# Nanobody mutations at an acylphosphatase interface

The target is acylphosphatase from Roseibium sp.

Target sequence: MSEITTVHVVVEGRVQGVGYRGWCADAAVERRLSGWVRNLKSGAVEAIFSGPSDTVSDMLEHLWRGPAFARVRAVKPTPSDKVLTGEFEIRESA

Starting nanobody (both chains are numbered sequentially, without antibody numbering): QVQLQESGGGLVQPGGSLRLSCAASGLTISGSYMSWYRQAPGKERELVATTNDDGSYTQYADSVKGRFTISRDNAKNTVSLQMNSLKPEDTAVYYCNLFDLRPGSAREYWGQGTQVTVSS

Predicted starting complex, target first:
């Protein structure tokens, strides 16, 4: 079993009100990643992904695409020492 | 000790070009995302460009698309930013960032920055 890597990410751009969280959750579930995604009051989308390092890397690249009406301006990862398990969630806005 | 050292900044007229370079020591950059950020006085630092571990994937901020190109040379342990058609709004300190996705633990490293000034 590959070691688990966790990455916190902030996605900026036209990313709220365009289905980004659902699209993100579907992509994470397809990759069998754990973690969560939510909207921030700033207009950004915040997420955490836990999984094998190669899979997390692929997810970070994928986040730039977004659903059809999204316009991603930045994907800003930071490291996290948390280990999340279980199903990927959409969390309440913060 | 991991260090990132930027070079290639300077003063250039609008429409001109510069090439920034970032040399890493203490860690090979293969296996890491490399990015360029910039910060203008009084503004928040912003992402300019990013590339994945082998250079097969690149992305740019909208404000620089078509003008800037990020590239990496894993053999020389460097990442570069070619900046063409420079505008006064590109004036900033440019920072090299390394995001290391090692199995079990991620790490982030920053350079000290290089000044780019675009002025008539």
């Amino acid at each position: 079993m590959s070691e688990i890597t966790t990455v916190h990410v902030v996605v900026e751009g036209r990313v709220q009100g365009v289905g980004y969280r659902g699209w993100c959750a579907d992509a994470a579930v397809e990759r069998r990643l754990s973690g969560w995604v939510r909207n921030l009051k700033s207009g950004a989308v915040e997420a955490i992904f836990s999984g094998p390092s190669d899979t997390v890397s692929d997810m970070l690249e994928h986040l730039w695409r977004g659903p059809a009406f999204a316009r991603v301006r930045a994907v800003k990862p930071t490291p996290s020492d948390k280990v999340l398990t279980g199903e990927f969630e959409i969390r309440e806005s913060a | 000790q991991v260090q990132l050292q930027e070079s290639g900044g300077g003063l250039v007229q609008p429409g001109g070009s510069l090439r920034l370079s970032c040399a890493a020591s203490g860690l090979t950059i293969s296996g890491s995302y490399m990015s360029w950020y910039r910060q203008a006085p009084g503004k928040e630092r912003e992402l300019v460009a990013t590339t994945n571990d082998d250079g097969s994937y690149t992305q740019y901020a909208d404000s620089v698309k078509g003008r800037f190109t990020i590239s990496r040379d894993n053999a020389k342990n460097t990442v570069s930013l070619q900046m063409n058609s420079l505008k006064p709004e590109d004036t900033a300190v440019y920072y090299c960032n390394l995001f290391d996705l090692r199995p079990g633990s991620a790490r982030e490293y920053w350079g000290q920055g290089t000044q780019v000034t675009v002025s008539s």

All structures and binding effects here are computed, not measured, and may be mistaken.

## CDR3 and the residues facing the target's helix

Is serine in place of the binder's Arg107, in CDR3, bad news for binding? No, it is very good news: predicted binding rises sharply over the starting design. Both side chains merely graze the target's Pro79, but nearby the binder's Ser105 gains a backbone hydrogen bond to the target's Thr5. Shedding the long arginine may let the loop settle better. This variant becomes the reference, the best design so far, on which new variants are built.

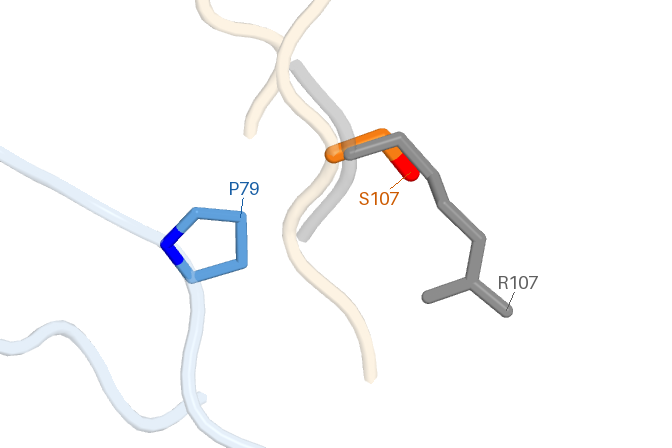
Serine in place of Arg107 near the target's Pro79, with the old side chain gray, the new one orange and target residues blue. In every panel, a dashed line is a polar contact in that particular model; only those that persist from model to model count as bonds in the text.

True or false: phenylalanine in place of the binder's Tyr33, in CDR1, with glycine in place of Ser107, changes binding very little? False; predicted binding deteriorates severely, and the reference stays. Tyr33 lies against the target's helical Glu61 and hydrogen-bonds to it and to Ser57, whereas the variant has no reliable docking position. Phenylalanine lacks the hydroxyl for those bonds, though glycine could also unsettle CDR3.

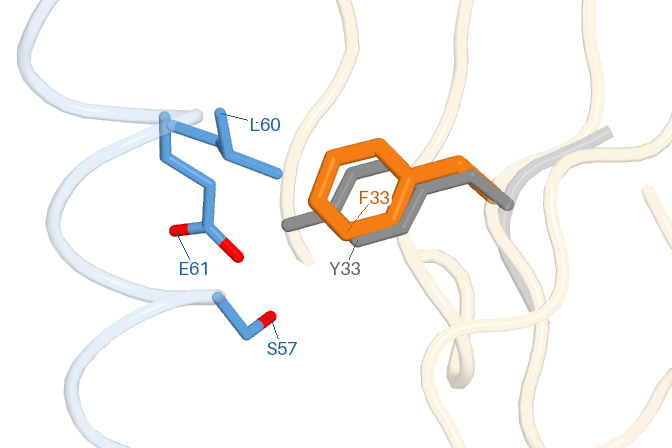
Phenylalanine in place of Tyr33, with the target's Ser57, Leu60 and Glu61.

In the model, does leucine in place of the binder's Gln59, in CDR2, tighten or loosen the complex? It loosens it greatly and is dropped. Gln59 rests against the target's Trp64, but with leucine the binder cannot be placed with confidence. Leucine might seem a natural partner for tryptophan, yet glutamine's reach or flat, polar end may suit this spot better.

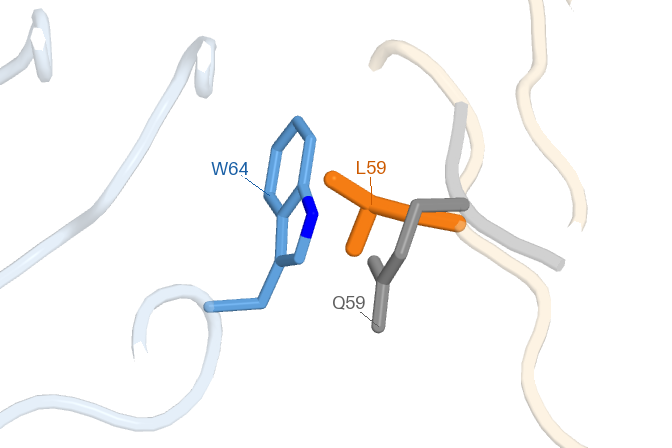
Leucine in place of Gln59, beside the target's Trp64.

Does valine in place of the binder's Thr50, in CDR2, with phenylalanine in place of Leu101, in CDR3, spell trouble? Yes, predicted binding suffers badly, and neither mutation is kept. Valine meets the target's Trp64 as threonine does, and phenylalanine adds the target's Leu60 to leucine's contact with Ser57. However, the binder's Ser105 loses its bond to the target's Thr5. The ring may displace the loop, but the two mutations' effects cannot be separated.

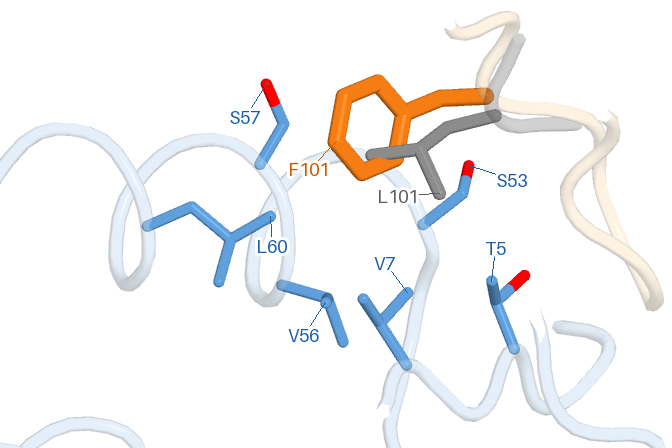
Phenylalanine in place of Leu101, among the target's Thr5, Val7, Ser53, Val56, Ser57 and Leu60.

## The tip of CDR3

True or false: compared with the reference, histidine in place of the binder's Gly104 makes little difference? False; predicted binding falls steeply, so glycine stays. Its backbone hydrogen-bonds to Thr5 on a target strand, while the histidine variant finds no convincing fit. Glycine can adopt backbone angles that strain other residues, which this turn may require.

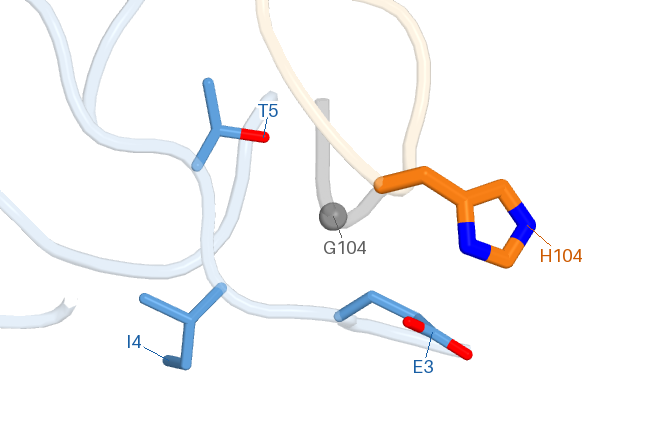
Histidine in place of Gly104, near the target's Glu3, Ile4 and Thr5.

Is the modelled complex tighter or looser with arginine in place of the binder's Pro103? It is far looser, and the reference stands. Proline only brushes the target's Glu3, Thr5 and Ser53. Arginine could in principle pair with that glutamate, but no dependable complex emerges. Proline's rigid ring probably matters for shaping the loop.

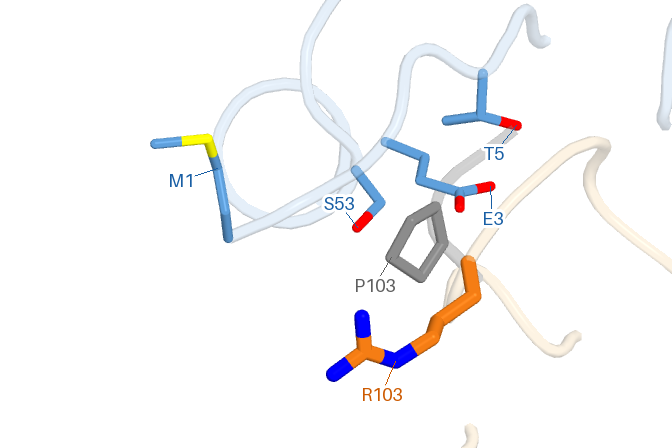
Arginine in place of Pro103, with the target's Met1, Glu3, Thr5 and Ser53.

## CDR2 and the first part of CDR3

Is tyrosine in place of the binder's Asn52, in CDR2, bad for binding? Yes, predicted binding takes a heavy loss, and asparagine is retained. Its small amide hydrogen-bonds to the target's Glu61, whereas the tyrosine variant cannot be docked reliably. Tyrosine can also donate a hydrogen bond, but is probably too long and bulky to do so here.

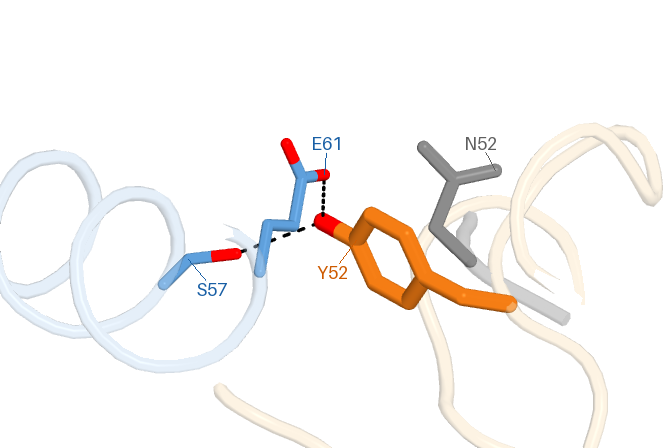
Tyrosine in place of Asn52, near the target's Ser57 and Glu61.

True or false: leucine in place of the binder's Phe99, in CDR3, leaves binding much as it is? False; predicted binding is much weaker, and the variant is set aside. Phenylalanine covers the target's Val7, Pro77, Thr78 and Pro79, while leucine reaches only the prolines. The binder also loses backbone bonds from Arg102 and Gly104 to the target's Thr5, and Tyr33's packing against the target's Glu61. The broad ring seems to anchor its surroundings.

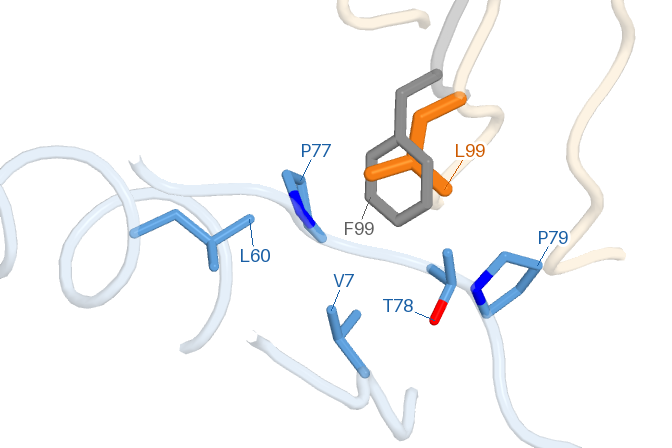
Leucine in place of Phe99, with the target's Val7, Leu60, Pro77, Thr78 and Pro79.

Does leucine in place of the binder's Asp100, in CDR3, tighten or loosen the computed complex? It tightens it, and this variant becomes the reference. Neither residue touches the target consistently, but the binder's neighboring Leu101 now reaches Val56 on the target's helix. The benefit is likely indirect, perhaps from reshaping the loop or removing a negative charge.

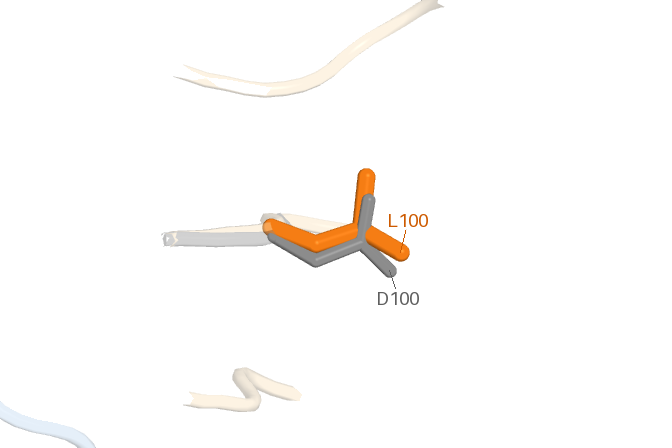
Leucine in place of Asp100, with no target residue close enough to show.

## CDR1 and CDR3

Is leucine in place of the binder's Tyr33 unwelcome news? Yes, predicted binding drops drastically, and tyrosine remains. The model no longer settles on a trustworthy arrangement. Leucine has neither a flat ring to lay against the target's Glu61 nor a polar group to bond with Ser57 and Glu61. This lone mutation shows that a merely hydrophobic side chain is probably not enough.

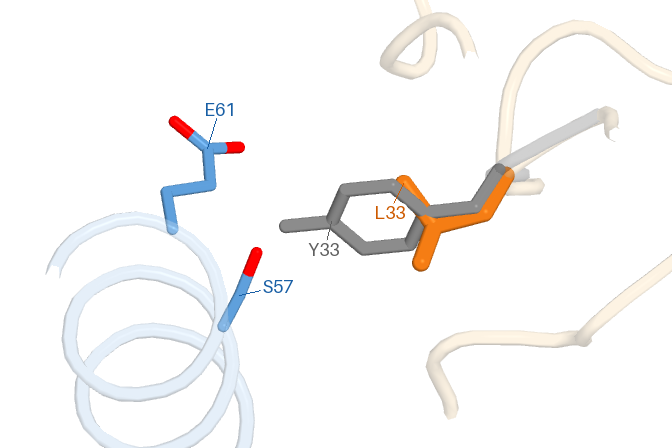
Leucine in place of Tyr33, overlaid on the reference's pose, with the target's Ser57 and Glu61.

True or false: asparagine in place of the binder's Gly31, in CDR1, hardly affects binding? False; predicted binding declines, though not drastically, and the reference is unchanged. Neither residue makes lasting contact with the target, so contacts do not explain the loss.

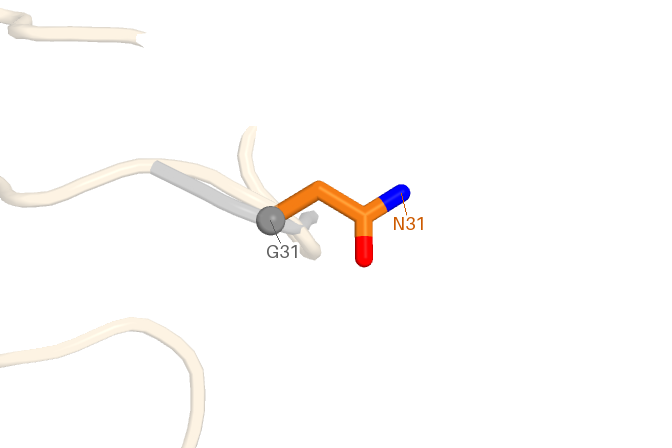
Asparagine in place of Gly31, with no target residue near enough to appear.

In the model, does leucine in place of the binder's Gly104 strengthen or weaken the complex? It weakens it greatly and is not adopted. The backbone bond to the target's Thr5 survives, and the binder's Leu104 and Pro103 both gain packing against the target's Glu3, so the contacts alone would suggest a gain. Taken with the histidine variant, this hints that the turn needs glycine's small size or backbone freedom.

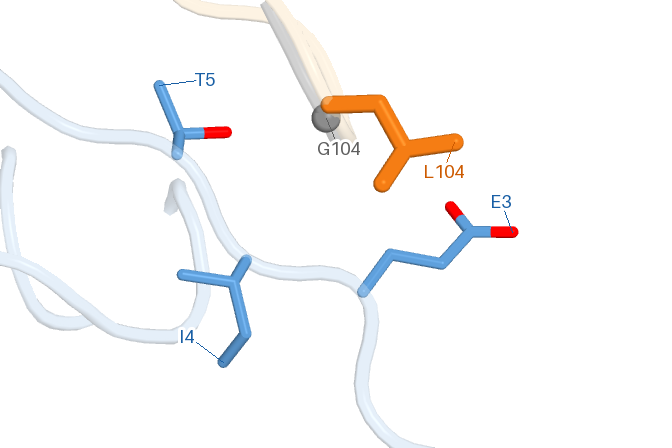
Leucine in place of Gly104, beside the target's Glu3, Ile4 and Thr5.

Is phenylalanine in place of the binder's Leu101, with isoleucine in place of Glu108, both in CDR3, a setback? Yes, a large one for predicted binding, and both are discarded. Isoleucine keeps glutamate's contact with the target's Pro79, but phenylalanine trades the target's Val56 and Ser57 for Leu60 and Pro77. The binder shifts: its Tyr33 loses a hydrogen bond to the target's Ser57, and its framework Tyr37 leaves the target's Lys76. Phe101 is again a suspect, though never tested alone.

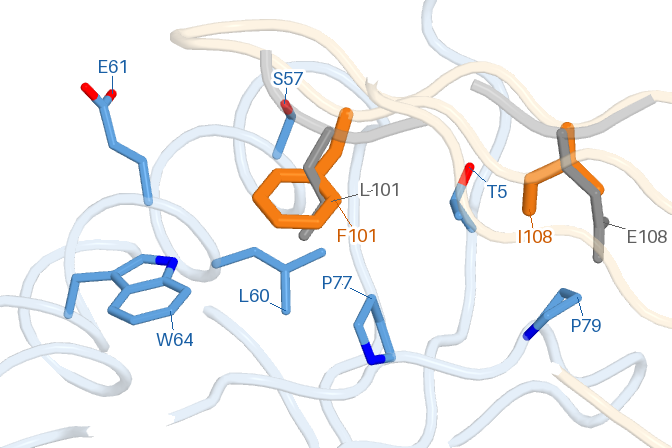
Phenylalanine in place of Leu101 and isoleucine in place of Glu108, with the old binder overlaid on the new pose near the target's Ser57, Leu60, Pro77 and Pro79.

True or false: tryptophan in place of the binder's Tyr33 changes binding very little? True in the prediction, so the reference keeps tyrosine. Tryptophan still hydrogen-bonds to the target's Ser57 and lies against Glu61, adding contact with Leu60 but giving up the bonds to Glu61 and the Ser57 backbone. Elsewhere, the binder's Thr50 gains the target's Trp64, while Leu101 loses the target's Val56. An aromatic hydrogen-bond donor appears to be what this position needs.

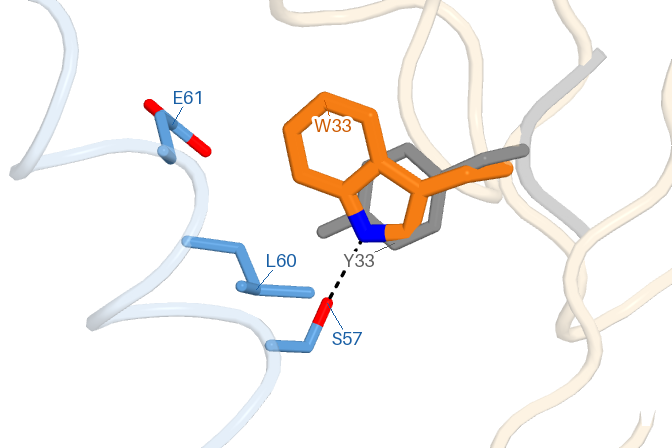
Tryptophan in place of Tyr33, with the target's Ser57, Leu60 and Glu61.

## CDR2 and CDR3 along the helix

Does proline in place of the binder's Asp53, with phenylalanine in place of Tyr57, both in CDR2, tighten or loosen the modelled complex? The pair tightens it, giving a new reference. Binder position 53 has no persistent target contact either way. Phenylalanine forfeits tyrosine's hydrogen bonds to the target's Trp64 and Glu61 backbone but still stacks against both residues, and the binder's Thr50 gains contact with Trp64. The hydroxyl looks dispensable and proline may stiffen the loop, but neither mutation can claim sole credit.

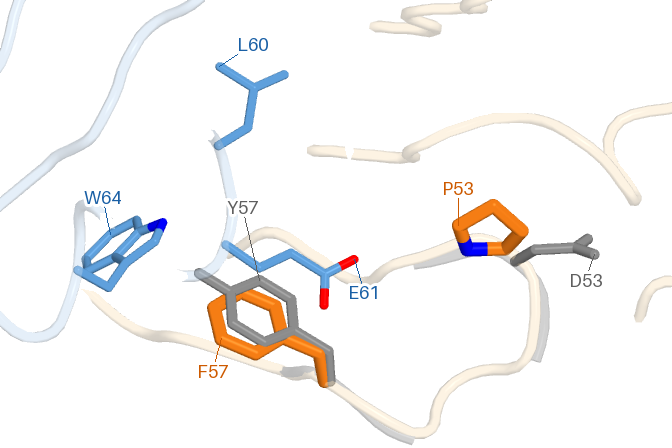
Phenylalanine in place of Tyr57 and proline in place of Asp53, with the target's Leu60, Glu61 and Trp64.

Is methionine in place of the binder's Leu101, with glycine in place of Ser105, bad news? No, it is neutral news for predicted binding, and the reference holds. Methionine keeps leucine's contacts with the target's Val56 and Ser57 and adds Thr5, Val7 and Leu60. Glycine forms a backbone bond to the target's Thr5, which serine by now only skims. A flexible chain seems to fit here, yet the extra contacts bring no net gain.

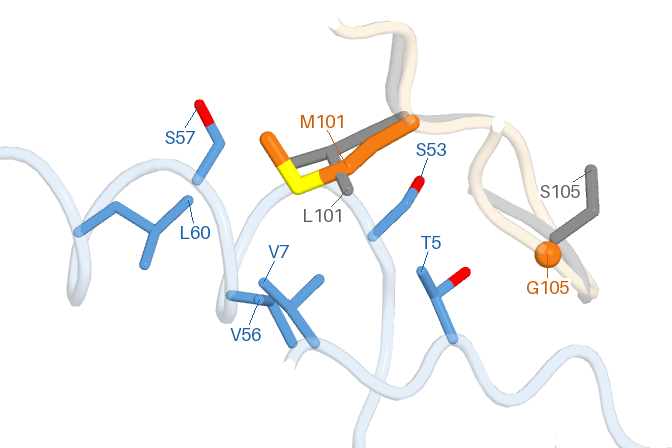
Methionine in place of Leu101 and glycine in place of Ser105, with the target's Thr5, Val7, Val56, Ser57 and Leu60.

True or false: glutamine in place of the binder's Phe57, with proline in place of Glu108, barely alters binding? False; predicted binding worsens sharply, and neither is carried forward. In the reference, Phe57 covers the target's Glu61 and Trp64, and Glu108 meets the target's Pro79; the variant's placement is uncertain. Losing the aromatic face, constraining CDR3 with proline, or both could be responsible.

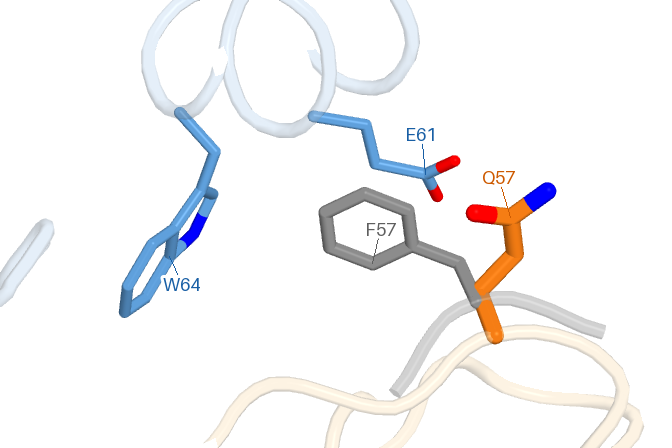
Glutamine in place of Phe57, overlaid on the reference's pose, with the target's Glu61 and Trp64.

Does tryptophan in place of the binder's Phe57 tighten or loosen the complex? Neither; the modelled binding is about the same, and phenylalanine stays. The larger ring covers the same Glu61 and Trp64 of the target, although the binder's Asn52 loses its hydrogen bond to Glu61. The site seems to accept different aromatics without rewarding extra size.

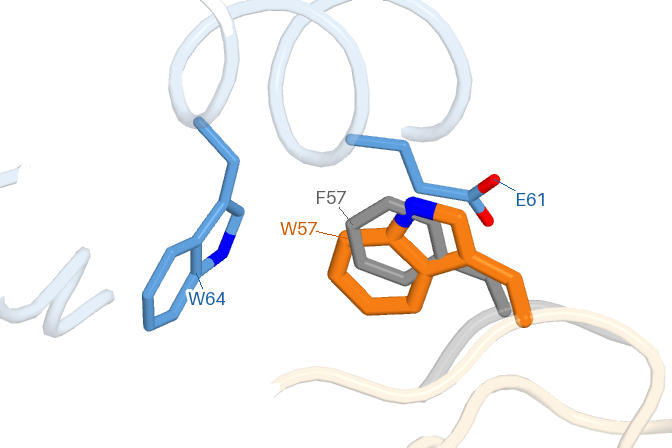
Tryptophan in place of Phe57, against the target's Glu61 and Trp64.

## What the predictions favor

The best design overall carries proline in place of Asp53, phenylalanine in place of Tyr57, leucine in place of Asp100 and serine in place of Arg107. Its interface is modelled with confidence, and it is predicted to bind far better than the starting nanobody.

Final sequence: QVQLQESGGGLVQPGGSLRLSCAASGLTISGSYMSWYRQAPGKERELVATTNPDGSFTQYADSVKGRFTISRDNAKNTVSLQMNSLKPEDTAVYYCNLFLLRPGSASEYWGQGTQVTVSS

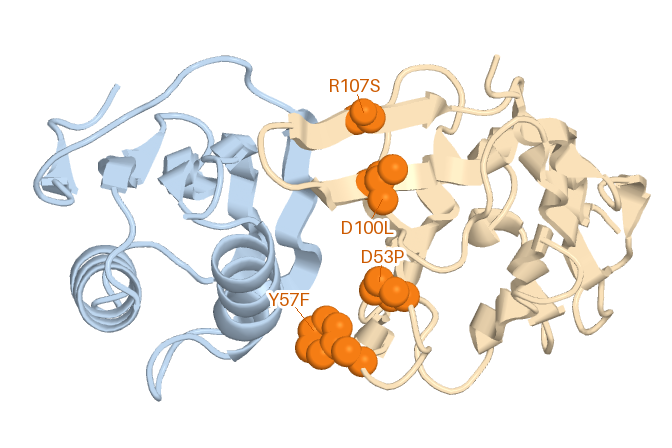
The whole final complex, with the target pale blue, the binder pale orange and side chains that differ from the start as orange spheres.

Along the target's helix, the predictions favor an aromatic hydrogen-bond donor at binder position 33, facing Ser57 and Glu61, and a small amide at 52 for Glu61. Around the target's Trp64, they favor an aromatic ring at binder position 57 and glutamine over leucine at 59. The binder's framework adds contacts that no variant mutates: Leu47 with the target's Trp64 and Ala74, Tyr37 with Lys76, and Asp62 in a salt bridge with Arg71.

On the target's strands, they favor the binder's Phe99 spanning Val7 and Pro77 to Pro79, and a Pro103–Gly104 turn, with Arg102 and Gly104 offering backbone bonds to the target's Thr5. Leucine, or possibly methionine, suits binder position 101 beside the target's Val56. Positions with little direct contact matter too, with serine preferred at 107, leucine at 100 and glycine at 31.

The predictions argue against leucine at binder positions 33 and 99, bulk at 52 or 104, arginine at 103 and, less certainly, phenylalanine at 101. Added contacts alone are a poor guide when a mutation may disturb the shape of CDR3.